Our target is 50S ribosomal protein L21e, and here is the sequence we work with: MIGLSRLIKEYEVGEKVAIKIDPSVHKRRPHRRYQGKIGTIVEKRGRAYVVEISVGRRKVRKIICGREHIRGVS

We start from this antibody Fv, with residues numbered sequentially along each chain: VH: EVKLEESGGGLVQPGGSMKLSCAASGFTMTDYSFDWVRQSPEKGLEWVAEIRSKIRGGAIHYAESVKGRFTVSRDDSKSSVYLQMNSLRAEDTGIYYCSGGKFLYWGQGTLVTVSA VL: QVVLTQSPGIMSASPGEKVTITCSASSSVKEIYWFQQKPGTSPKLWIYSTSMLRSGVPARFRGSGSGTSYSLTISRMEAEDAATYYCQQHDSYPITFGGGTKLEIK

Here is the predicted structure of the unmutated complex.
Amino acid sequence: MIGLSRLIKEYEVGEKVAIKIDPSVHKRRPHRRYQGKIGTIVEKRGRAYVVEISVGRRKVRKIICGREHIRGVS
Amino acid sequence: EVKLEESGGGLVQPGGSMKLSCAASGFTMTDYSFDWVRQSPEKGLEWVAEIRSKIRGGAIHYAESVKGRFTVSRDDSKSSVYLQMNSLRAEDTGIYYCSGGKFLYWGQGTLVTVSA
Amino acid sequence: QVVLTQSPGIMSASPGEKVTITCSASSSVKEIYWFQQKPGTSPKLWIYSTSMLRSGVPARFRGSGSGTSYSLTISRMEAEDAATYYCQQHDSYPITFGGGTKLEIK
Repeated sequence: MIGLSRLIKEYEVGEKVAIKIDPSVHKRRPHRRYQGKIGTIVEKRGRAYVVEISVGRRKVRKIICGREHIRGVS
Repeated sequence: EVKLEESGGGLVQPGGSMKLSCAASGFTMTDYSFDWVRQSPEKGLEWVAEIRSKIRGGAIHYAESVKGRFTVSRDDSKSSVYLQMNSLRAEDTGIYYCSGGKFLYWGQGTLVTVSA
Repeated sequence: QVVLTQSPGIMSASPGEKVTITCSASSSVKEIYWFQQKPGTSPKLWIYSTSMLRSGVPARFRGSGSGTSYSLTISRMEAEDAATYYCQQHDSYPITFGGGTKLEIK
């Protein structure tokens, strides 16, 4: 069951988020290799977030995710 | 491309008032919180105030040293953030930065000098 | 209030030298952020969330730590790394910065 709070939740730019891919939502889905990665929102483009993540100790990637595929990290 | 630009600094006497402005060009304001941070040689970087977006209820927080004297505000329709500073003291002297997006973005700073 | 104490306050390093700057918190925090500042410019967010390099930061930089003990390490000092570095926490209010470490090139 898709959690309703994740469908309506919004984030500010600068917030820390985790990639948690929602299997029932295909739109704006990040590549599965990023599942579980922690990143920072650096921009919002319409309904999608640009998340900057570390891929290993020395590589940084920017990925585009719908809000359904991210979860806040407190 | 986003840009923050502070203005309104200058020389002011102790006990005086001053209002700083931060123009937030290119920001979709509802997506951002903003902070004021000041810097002096003696204290280094010192956080002053935060104002959150509507997503976070417009929450406002102040450093204890400025609480009751400073008021942070924002006008999203004008893409602007403000800091009203009252009852100024010599120790409030410094460069005041506007920062956005949890310190991802910074303006150039505006100098406030509180001196007789 | 979480007090962040940086050590050393000032240091010099030769090109190629390993540099370590520490940030000690008066109580446990979840993570530390690092800023680089050069004279006449604004601080720049350099490392998020203890260890995540911001885009454009050279790979020779590393952040690490947990609890009350955090560090920024440069594996091989370069001239452009000369700057003042600040640690910061924003897990709890008030948001606080360390006193800064001025890193100079020899």

Every structure and every conclusion about binding that follows is computed rather than measured.

## Design 1: heavy 56

We begin with heavy Arg56Lys, in CDR-H2. This binder is predicted to hold the target about as avidly as the starting design, which is our template, meaning the best design so far.

The arginine lies against target Glu12, forms a salt bridge with target Glu15 and hydrogen bonds to the backbone of target Glu10. Lysine keeps the packing and the bridge, but drops the hydrogen bond and sits near the like charge of target Lys9. Heavy Arg52 also loses its bridge to target Glu15. Apparently these differences matter little, and we keep the template.

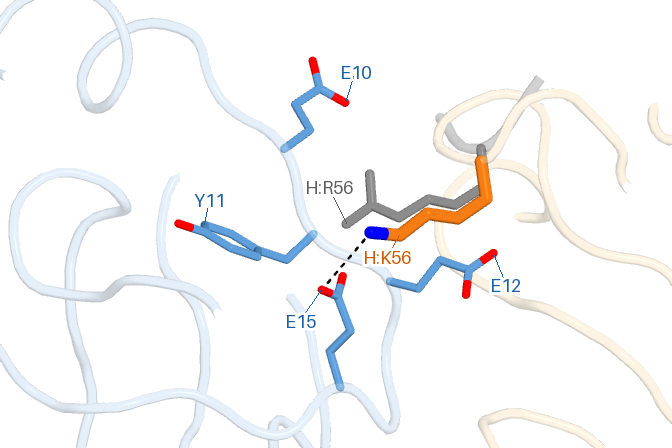
Heavy Arg56Lys, with the old side chain in gray, the new one in orange, and target Glu10, Tyr11, Glu12 and Glu15 in blue. These views use one predicted model apiece and draw its polar contacts as dashes; the text follows the consensus of the predictions, so the two can differ.

## Design 2: light 30, 31 and 55

Now take light Lys30His and Glu31Leu in CDR-L1, with light Ser55Gln in CDR-L2. This variant's predicted affinity is lower than the template's.

Light 30 lets go of target Ser74. Light Leu31 still touches target Lys16, but has no charge to continue the glutamate's salt bridge. Light 55 trades a backbone hydrogen bond to target Glu52 for contact with target Lys62. Losing polar partners is a plausible cost, though we cannot apportion it.

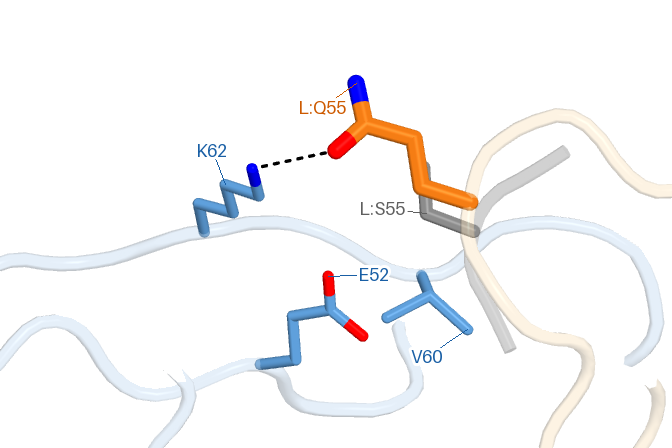
Light Ser55Gln, with target Glu52, Val60 and Lys62.

## Design 3: heavy 32

Heavy Tyr32Ser, in CDR-H1, produces looser predicted binding than the template.

The tyrosine rests against target Val13, a natural pairing of ring and hydrophobic side chain. Little serine gives that up and only grazes target Glu12. The bridge from heavy Arg52 to target Glu15 goes too, but that loss was tolerated in design 1, so the missing ring is the likelier cause.

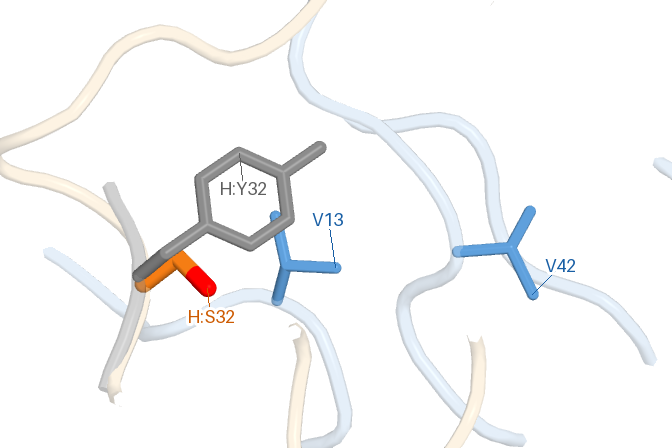
Heavy Tyr32Ser, with target Val13 and Val42.

## Design 4: heavy 102 and 105, light 48

After heavy Lys102Tyr and Tyr105Val in CDR-H3, plus light Tyr48Glu in the framework, the predicted affinity is far lower.

In the template, heavy Lys102 lies on target Gly14, and heavy Tyr105 hydrogen bonds to the backbone of target Val42. Light Tyr48 touches target Thr40 and Glu52, hydrogen bonding to the latter. The variant cannot be placed reliably, so we can only speculate: valine lacks tyrosine's hydroxyl, and the new glutamate could repel target Glu52.

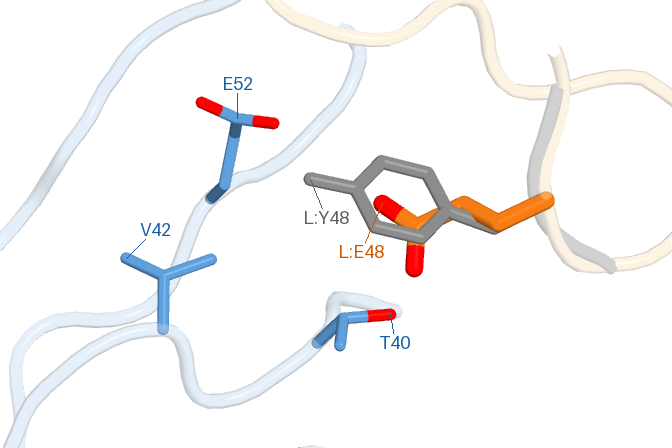
Light Tyr48Glu, overlaid on the template's pose, with target Thr40, Val42 and Glu52.

## Design 5: heavy 53

The binder with heavy Ser53Glu, in CDR-H2, is expected to bind far less avidly than the template.

This serine nestles against target Glu12 and hydrogen bonds to it through both backbone and side chain. We get no trustworthy structure for the variant, but a longer, negatively charged residue would probably both crowd and repel that glutamate.

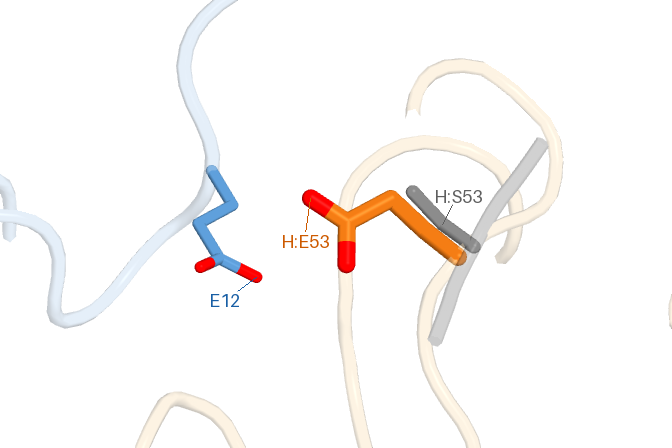
Heavy Ser53Glu, with target Glu12.

## Design 6: heavy 53

At the same position we try heavy Ser53Phe. Against the template, its predicted affinity is lower.

The ring lies against target Tyr11 and Glu12, but the serine's hydrogen bonds are gone. Heavy Ser33 picks up a hydrogen bond to target Glu12, while heavy Arg52 loses target Glu15 and heavy Arg56 loses target Glu10 and Glu12. It seems the added packing cannot pay for disturbing this polar network.

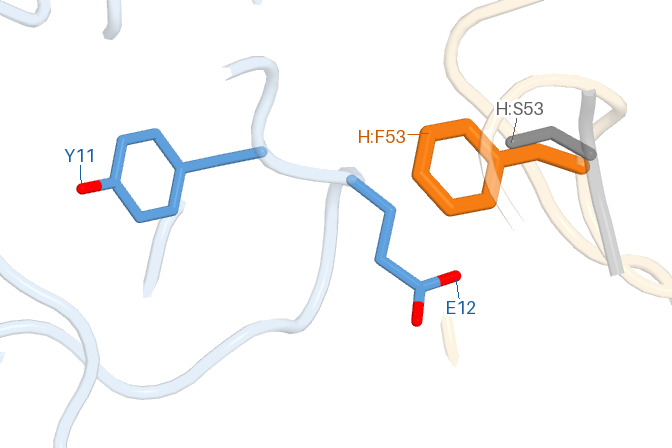
Heavy Ser53Phe, with target Tyr11 and Glu12.

## Design 7: heavy 102, light 48 and 49

Combining heavy Lys102Arg with light Tyr48Pro and Ser49Lys produces far looser predicted binding than the template.

No dependable pose emerges, so we reason from the old contacts. Proline removes the tyrosine that meets target Thr40 and Glu52, and may distort the backbone. Light Ser49, in CDR-L2, brushes target Lys16, so a lysine there could bring like charges together. We cannot separate these effects from that of heavy Arg102.

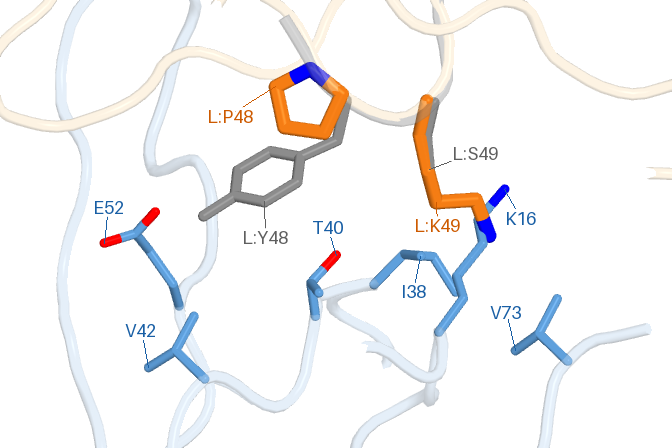
Light Tyr48Pro and Ser49Lys, overlaid on the template's pose, with target Lys16, Ile38, Thr40, Val42, Glu52 and Val73.

## Design 8: heavy 28 and 31, light 49

After heavy Thr28Trp and Asp31Phe in CDR-H1, together with light Ser49Tyr, the predicted affinity is higher.

Heavy Thr28 has no lasting partner, whereas tryptophan reaches target Lys44 and Gly46. Heavy Phe31 gives up the aspartate's salt bridge to target Lys44, but lies against target Glu10, Lys44 and Tyr49 and keeps the backbone hydrogen bond to target Val13. Light Tyr49 goes well beyond the serine's glancing contact, touching target Lys16 and Thr40 and hydrogen bonding to the backbone of target Gly14 and Lys16.

Among the shifts elsewhere, light Arg54 gains a bridge to target Glu52 and heavy Arg52 loses its bridge to target Glu15. The rings probably help by covering surface that small residues leave open, including the hydrocarbon stems of lysines. The credit belongs to the set, and this becomes our template.

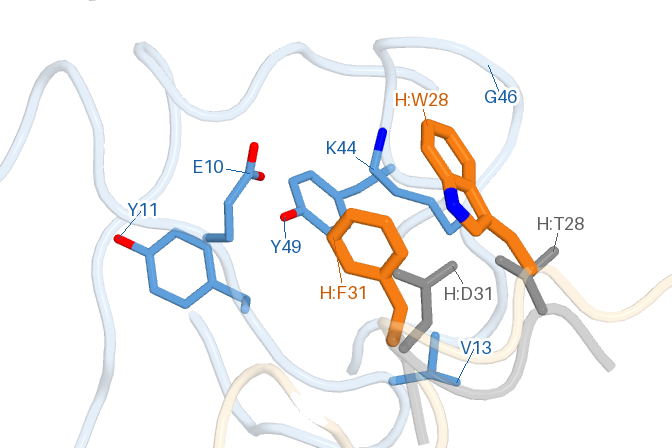
Heavy Asp31Phe and Thr28Trp, with target Glu10, Tyr11, Val13, Lys44, Gly46 and Tyr49.

## Design 9: heavy 32 and 53, light 55

The binder with heavy Tyr32Lys, heavy Ser53Lys and light Ser55Lys is expected to bind far less avidly than the new template.

The replaced residues contact target Val13, Glu12 and Glu52, respectively. You might think lysines would suit those glutamates, yet no convincing complex is modelled. The earlier single changes suggest that giving up heavy Tyr32 and Ser53 is at least part of the trouble.

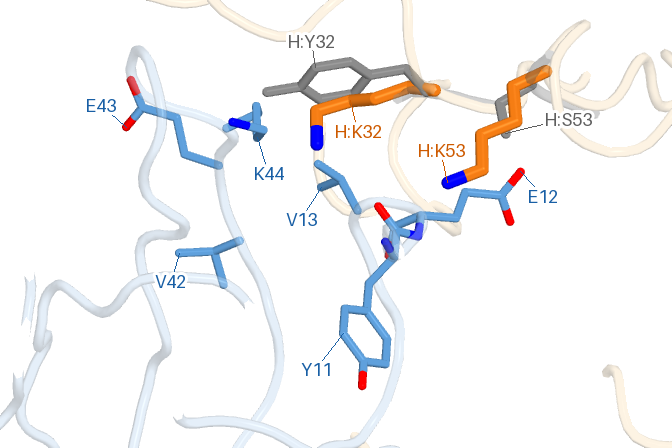
Heavy Ser53Lys and Tyr32Lys, overlaid on the template's pose, with target Tyr11 to Val13 and Val42 to Lys44.

## Design 10: heavy 31, 52 and 56

Next come heavy Phe31Asp, Arg52Lys and Arg56Lys. This variant's predicted affinity is lower than the template's.

Heavy Asp31 recovers its bridge to target Lys44, but loses the ring's broader packing and puts negative charge near target Glu10. At heavy 52, in CDR-H2, the shorter lysine fails to maintain arginine's bridge to target Glu12. Light Tyr49 also loses its hydrogen bond to target Lys16. Heavy Lys56 still holds target Glu12 and Glu15, so suspicion falls on the other two changes.

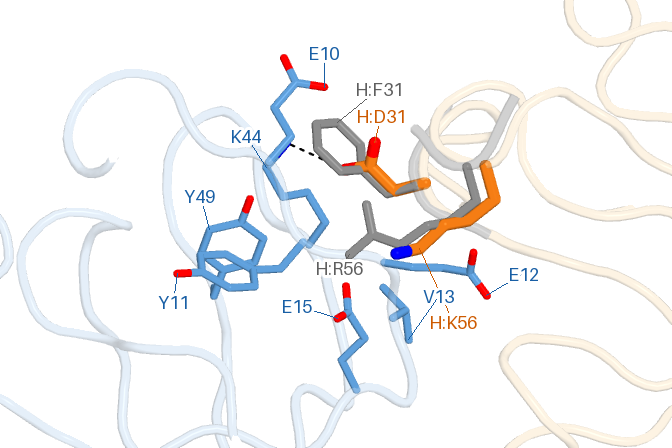
Heavy Phe31Asp and Arg56Lys, with target Glu10 to Val13, Glu15, Lys44 and Tyr49.

## Design 11: heavy 52 and 55, light 55

Heavy Arg52Ala and Ile55Asn, with light Ser55Thr, produce looser predicted binding than the template.

Alanine abandons the salt bridge to target Glu12, and asparagine only skims target Tyr11 and Glu10, where isoleucine sits snugly. Heavy Ser53 also loses some of its contact with target Glu12. There are gains: light Thr55 adds a hydrogen bond to target Glu52 and touches target Lys62, and heavy Arg56 now bridges to target Glu12. The losses in CDR-H2 appear to outweigh them.

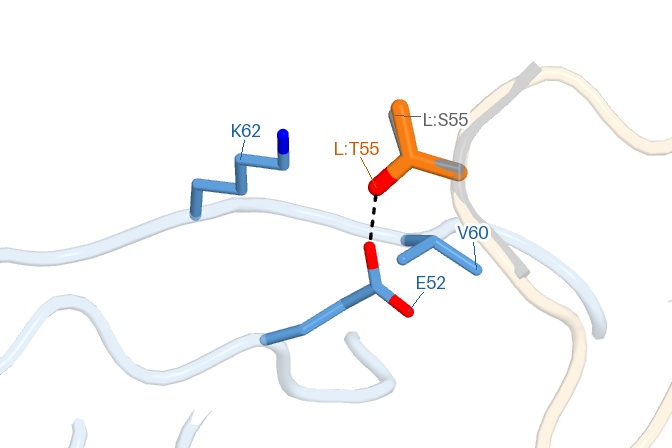
Light Ser55Thr, with target Glu52, Val60 and Lys62.

## Design 12: heavy 33

After heavy Ser33Thr, in CDR-H1, the predicted affinity is higher.

The serine hardly reaches target Glu12, while threonine hydrogen bonds to it. Both carry a hydroxyl, so perhaps the extra methyl group steadies it in a useful orientation. Heavy Ser53 gives up its packing and backbone hydrogen bond to that glutamate, but keeps its side-chain bond. Here a single change earns the credit, and heavy Thr33 joins the template.

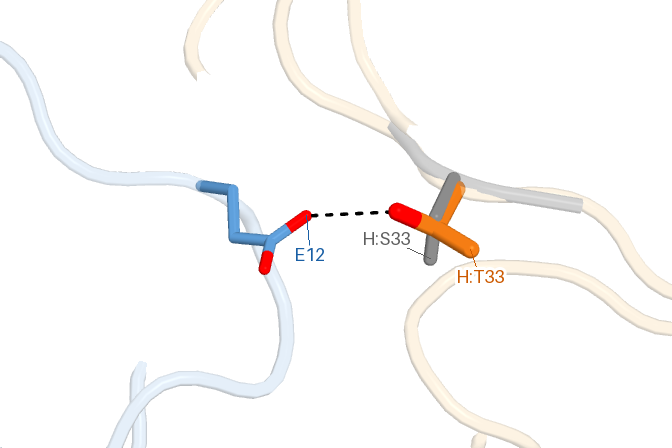
Heavy Ser33Thr, with target Glu12.

## Design 13: heavy 53

The binder with heavy Ser53Asn is expected to bind far less avidly than this template.

The serine's remaining contact is its hydrogen bond to target Glu12. Asparagine can donate hydrogen bonds too, yet the variant has no reliable pose. Every replacement tried here comes with weaker predicted binding, which suggests a precise fit for the small hydroxyl. The contacts do not explain why bulky phenylalanine did less harm on the earlier template.

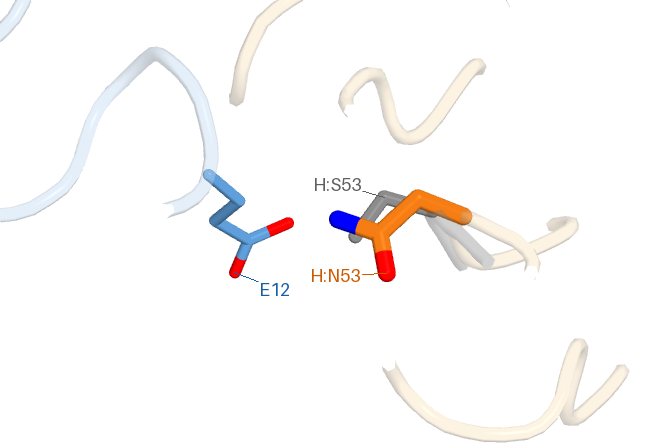
Heavy Ser53Asn, overlaid on the template's pose, with target Glu12.

## Design 14: heavy 101, light 31 and 49

Now consider heavy Gly101Ser, in CDR-H3, with light Glu31Arg and Tyr49Phe. Against the template, the predicted affinity is far lower.

The variant's placement is uncertain, but each change offers a possible reason. Arginine turns a salt bridge with target Lys16 into potential repulsion. Phenylalanine lacks the hydroxyl with which tyrosine bonds to the backbone of target Gly14 and Lys16. And serine adds bulk where glycine just meets target Val13 and Gly14.

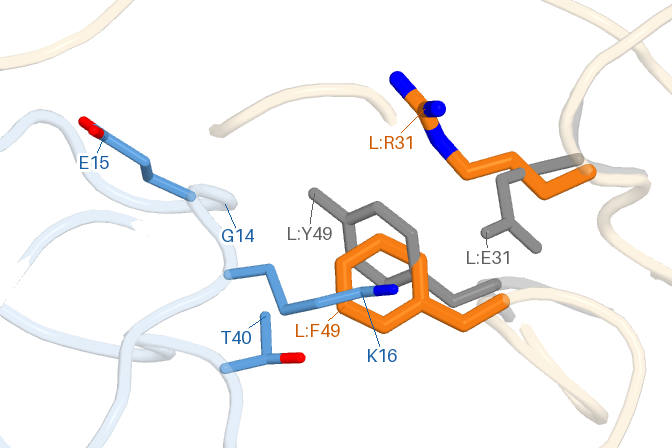
Light Tyr49Phe and Glu31Arg, overlaid on the template's pose, with target Gly14, Glu15, Lys16 and Thr40.

## Design 15: heavy 28, 31 and 56

Heavy Trp28Asn, Phe31Asp and Arg56Lys together produce looser predicted binding than the template.

Asparagine loses the tryptophan's hold on target Lys44 and Gly46. Aspartate again exchanges broad packing for a bridge to target Lys44 and a like charge near target Glu10, and heavy Ile55 slips off target Tyr11. Heavy Lys56 keeps the arginine's contacts, so removing the rings is the likely cost.

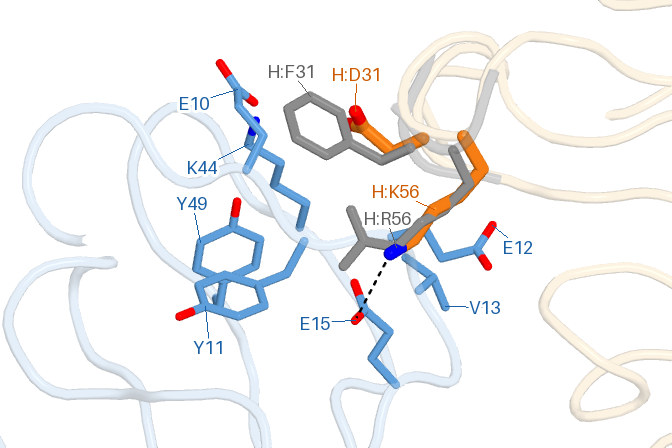
Heavy Phe31Asp and Arg56Lys, with target Glu10 to Val13, Glu15, Lys44 and Tyr49.

## Design 16: heavy 56 and 102, light 48

After heavy Arg56Lys and Lys102Arg, with light Tyr48Asn, the predicted affinity is higher.

Heavy Lys56 keeps its bridge to target Glu15 and now lies against that residue too. Heavy Arg102 stays on target Gly14 and extends to target Glu12, where positive charge should be welcome. Light Asn48 loses the hydrogen bond to target Glu52 and most contact with target Thr40, while light Arg54 is no longer near the like charge of target Lys62.

Heavy Arg56Lys was about neutral alone, and heavy Lys102Arg also appeared in design 7, so the accompanying changes seem to matter. We cannot single one out, and all three enter the template.

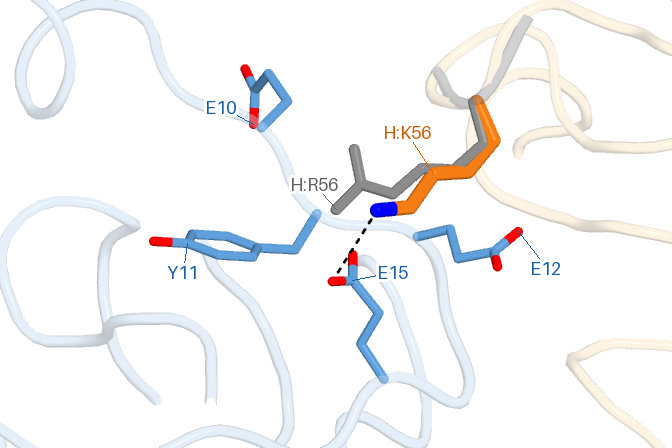
Heavy Arg56Lys, with target Glu10, Tyr11, Glu12 and Glu15.

## Design 17: heavy 28

The binder with heavy Trp28Pro is expected to bind about as avidly as the template.

Proline keeps the contact with target Lys44 but not Gly46, and heavy Lys56 loses its packing against target Glu15. So a large ring seems dispensable at heavy 28, perhaps because a compact nonpolar residue against the target's lysine is enough. The template keeps its tryptophan.

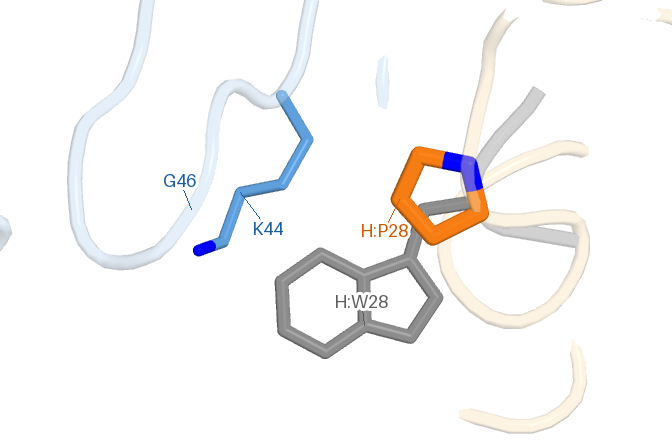
Heavy Trp28Pro, with target Lys44 and Gly46.

## What this target wants

The best overall is design 16, predicted to bind far better than the start, with a confidently modelled interface. It carries heavy Thr28Trp, Asp31Phe, Ser33Thr, Arg56Lys and Lys102Arg, and light Tyr48Asn and Ser49Tyr.

Here is its sequence: VH: EVKLEESGGGLVQPGGSMKLSCAASGFWMTFYTFDWVRQSPEKGLEWVAEIRSKIKGGAIHYAESVKGRFTVSRDDSKSSVYLQMNSLRAEDTGIYYCSGGRFLYWGQGTLVTVSA VL: QVVLTQSPGIMSASPGEKVTITCSASSSVKEIYWFQQKPGTSPKLWINYTSMLRSGVPARFRGSGSGTSYSLTISRMEAEDAATYYCQQHDSYPITFGGGTKLEIK

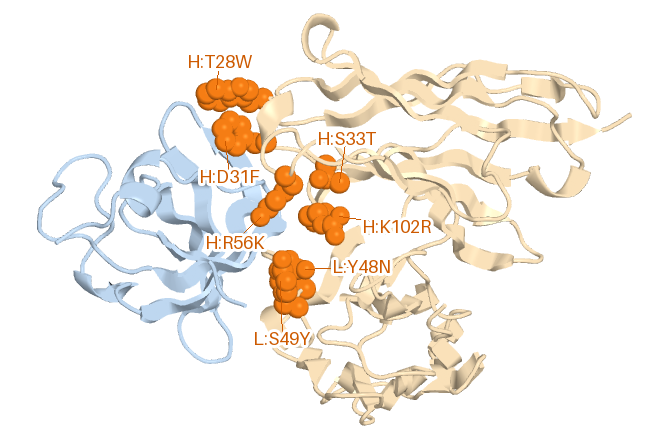
The whole final complex, with the target in pale blue, the binder in pale orange and the side chains that differ from the start as orange spheres.

The predictions favor, most clearly, a close-fitting polar network around target Glu12, with hydroxyls from heavy Thr33 and Ser53. Heavy Arg52 supplies a salt bridge there, with heavy Arg102 alongside, and either lysine or arginine at heavy 56 can serve target Glu15.

Around that network they favor packing: heavy Tyr32 on target Val13, heavy Phe31 across target Glu10, Lys44 and Tyr49, heavy Ile55 on target Glu10 and Tyr11, and tryptophan or proline at heavy 28. Heavy Leu104 and Tyr105 hold target Val42, light Glu31 and Tyr49 meet target Lys16 with a negative charge and a hydroxyl-bearing ring, and light Arg54 and Ser55 engage target Glu52. Many of these preferences rest on grouped changes or on contacts alone, so hold them loosely.

They argue against replacing heavy Ser53 or shrinking heavy Tyr32 and, less directly, against aspartate at heavy 31, giving up heavy Arg52, glutamate or proline at light 48, and positive charge facing target Lys16.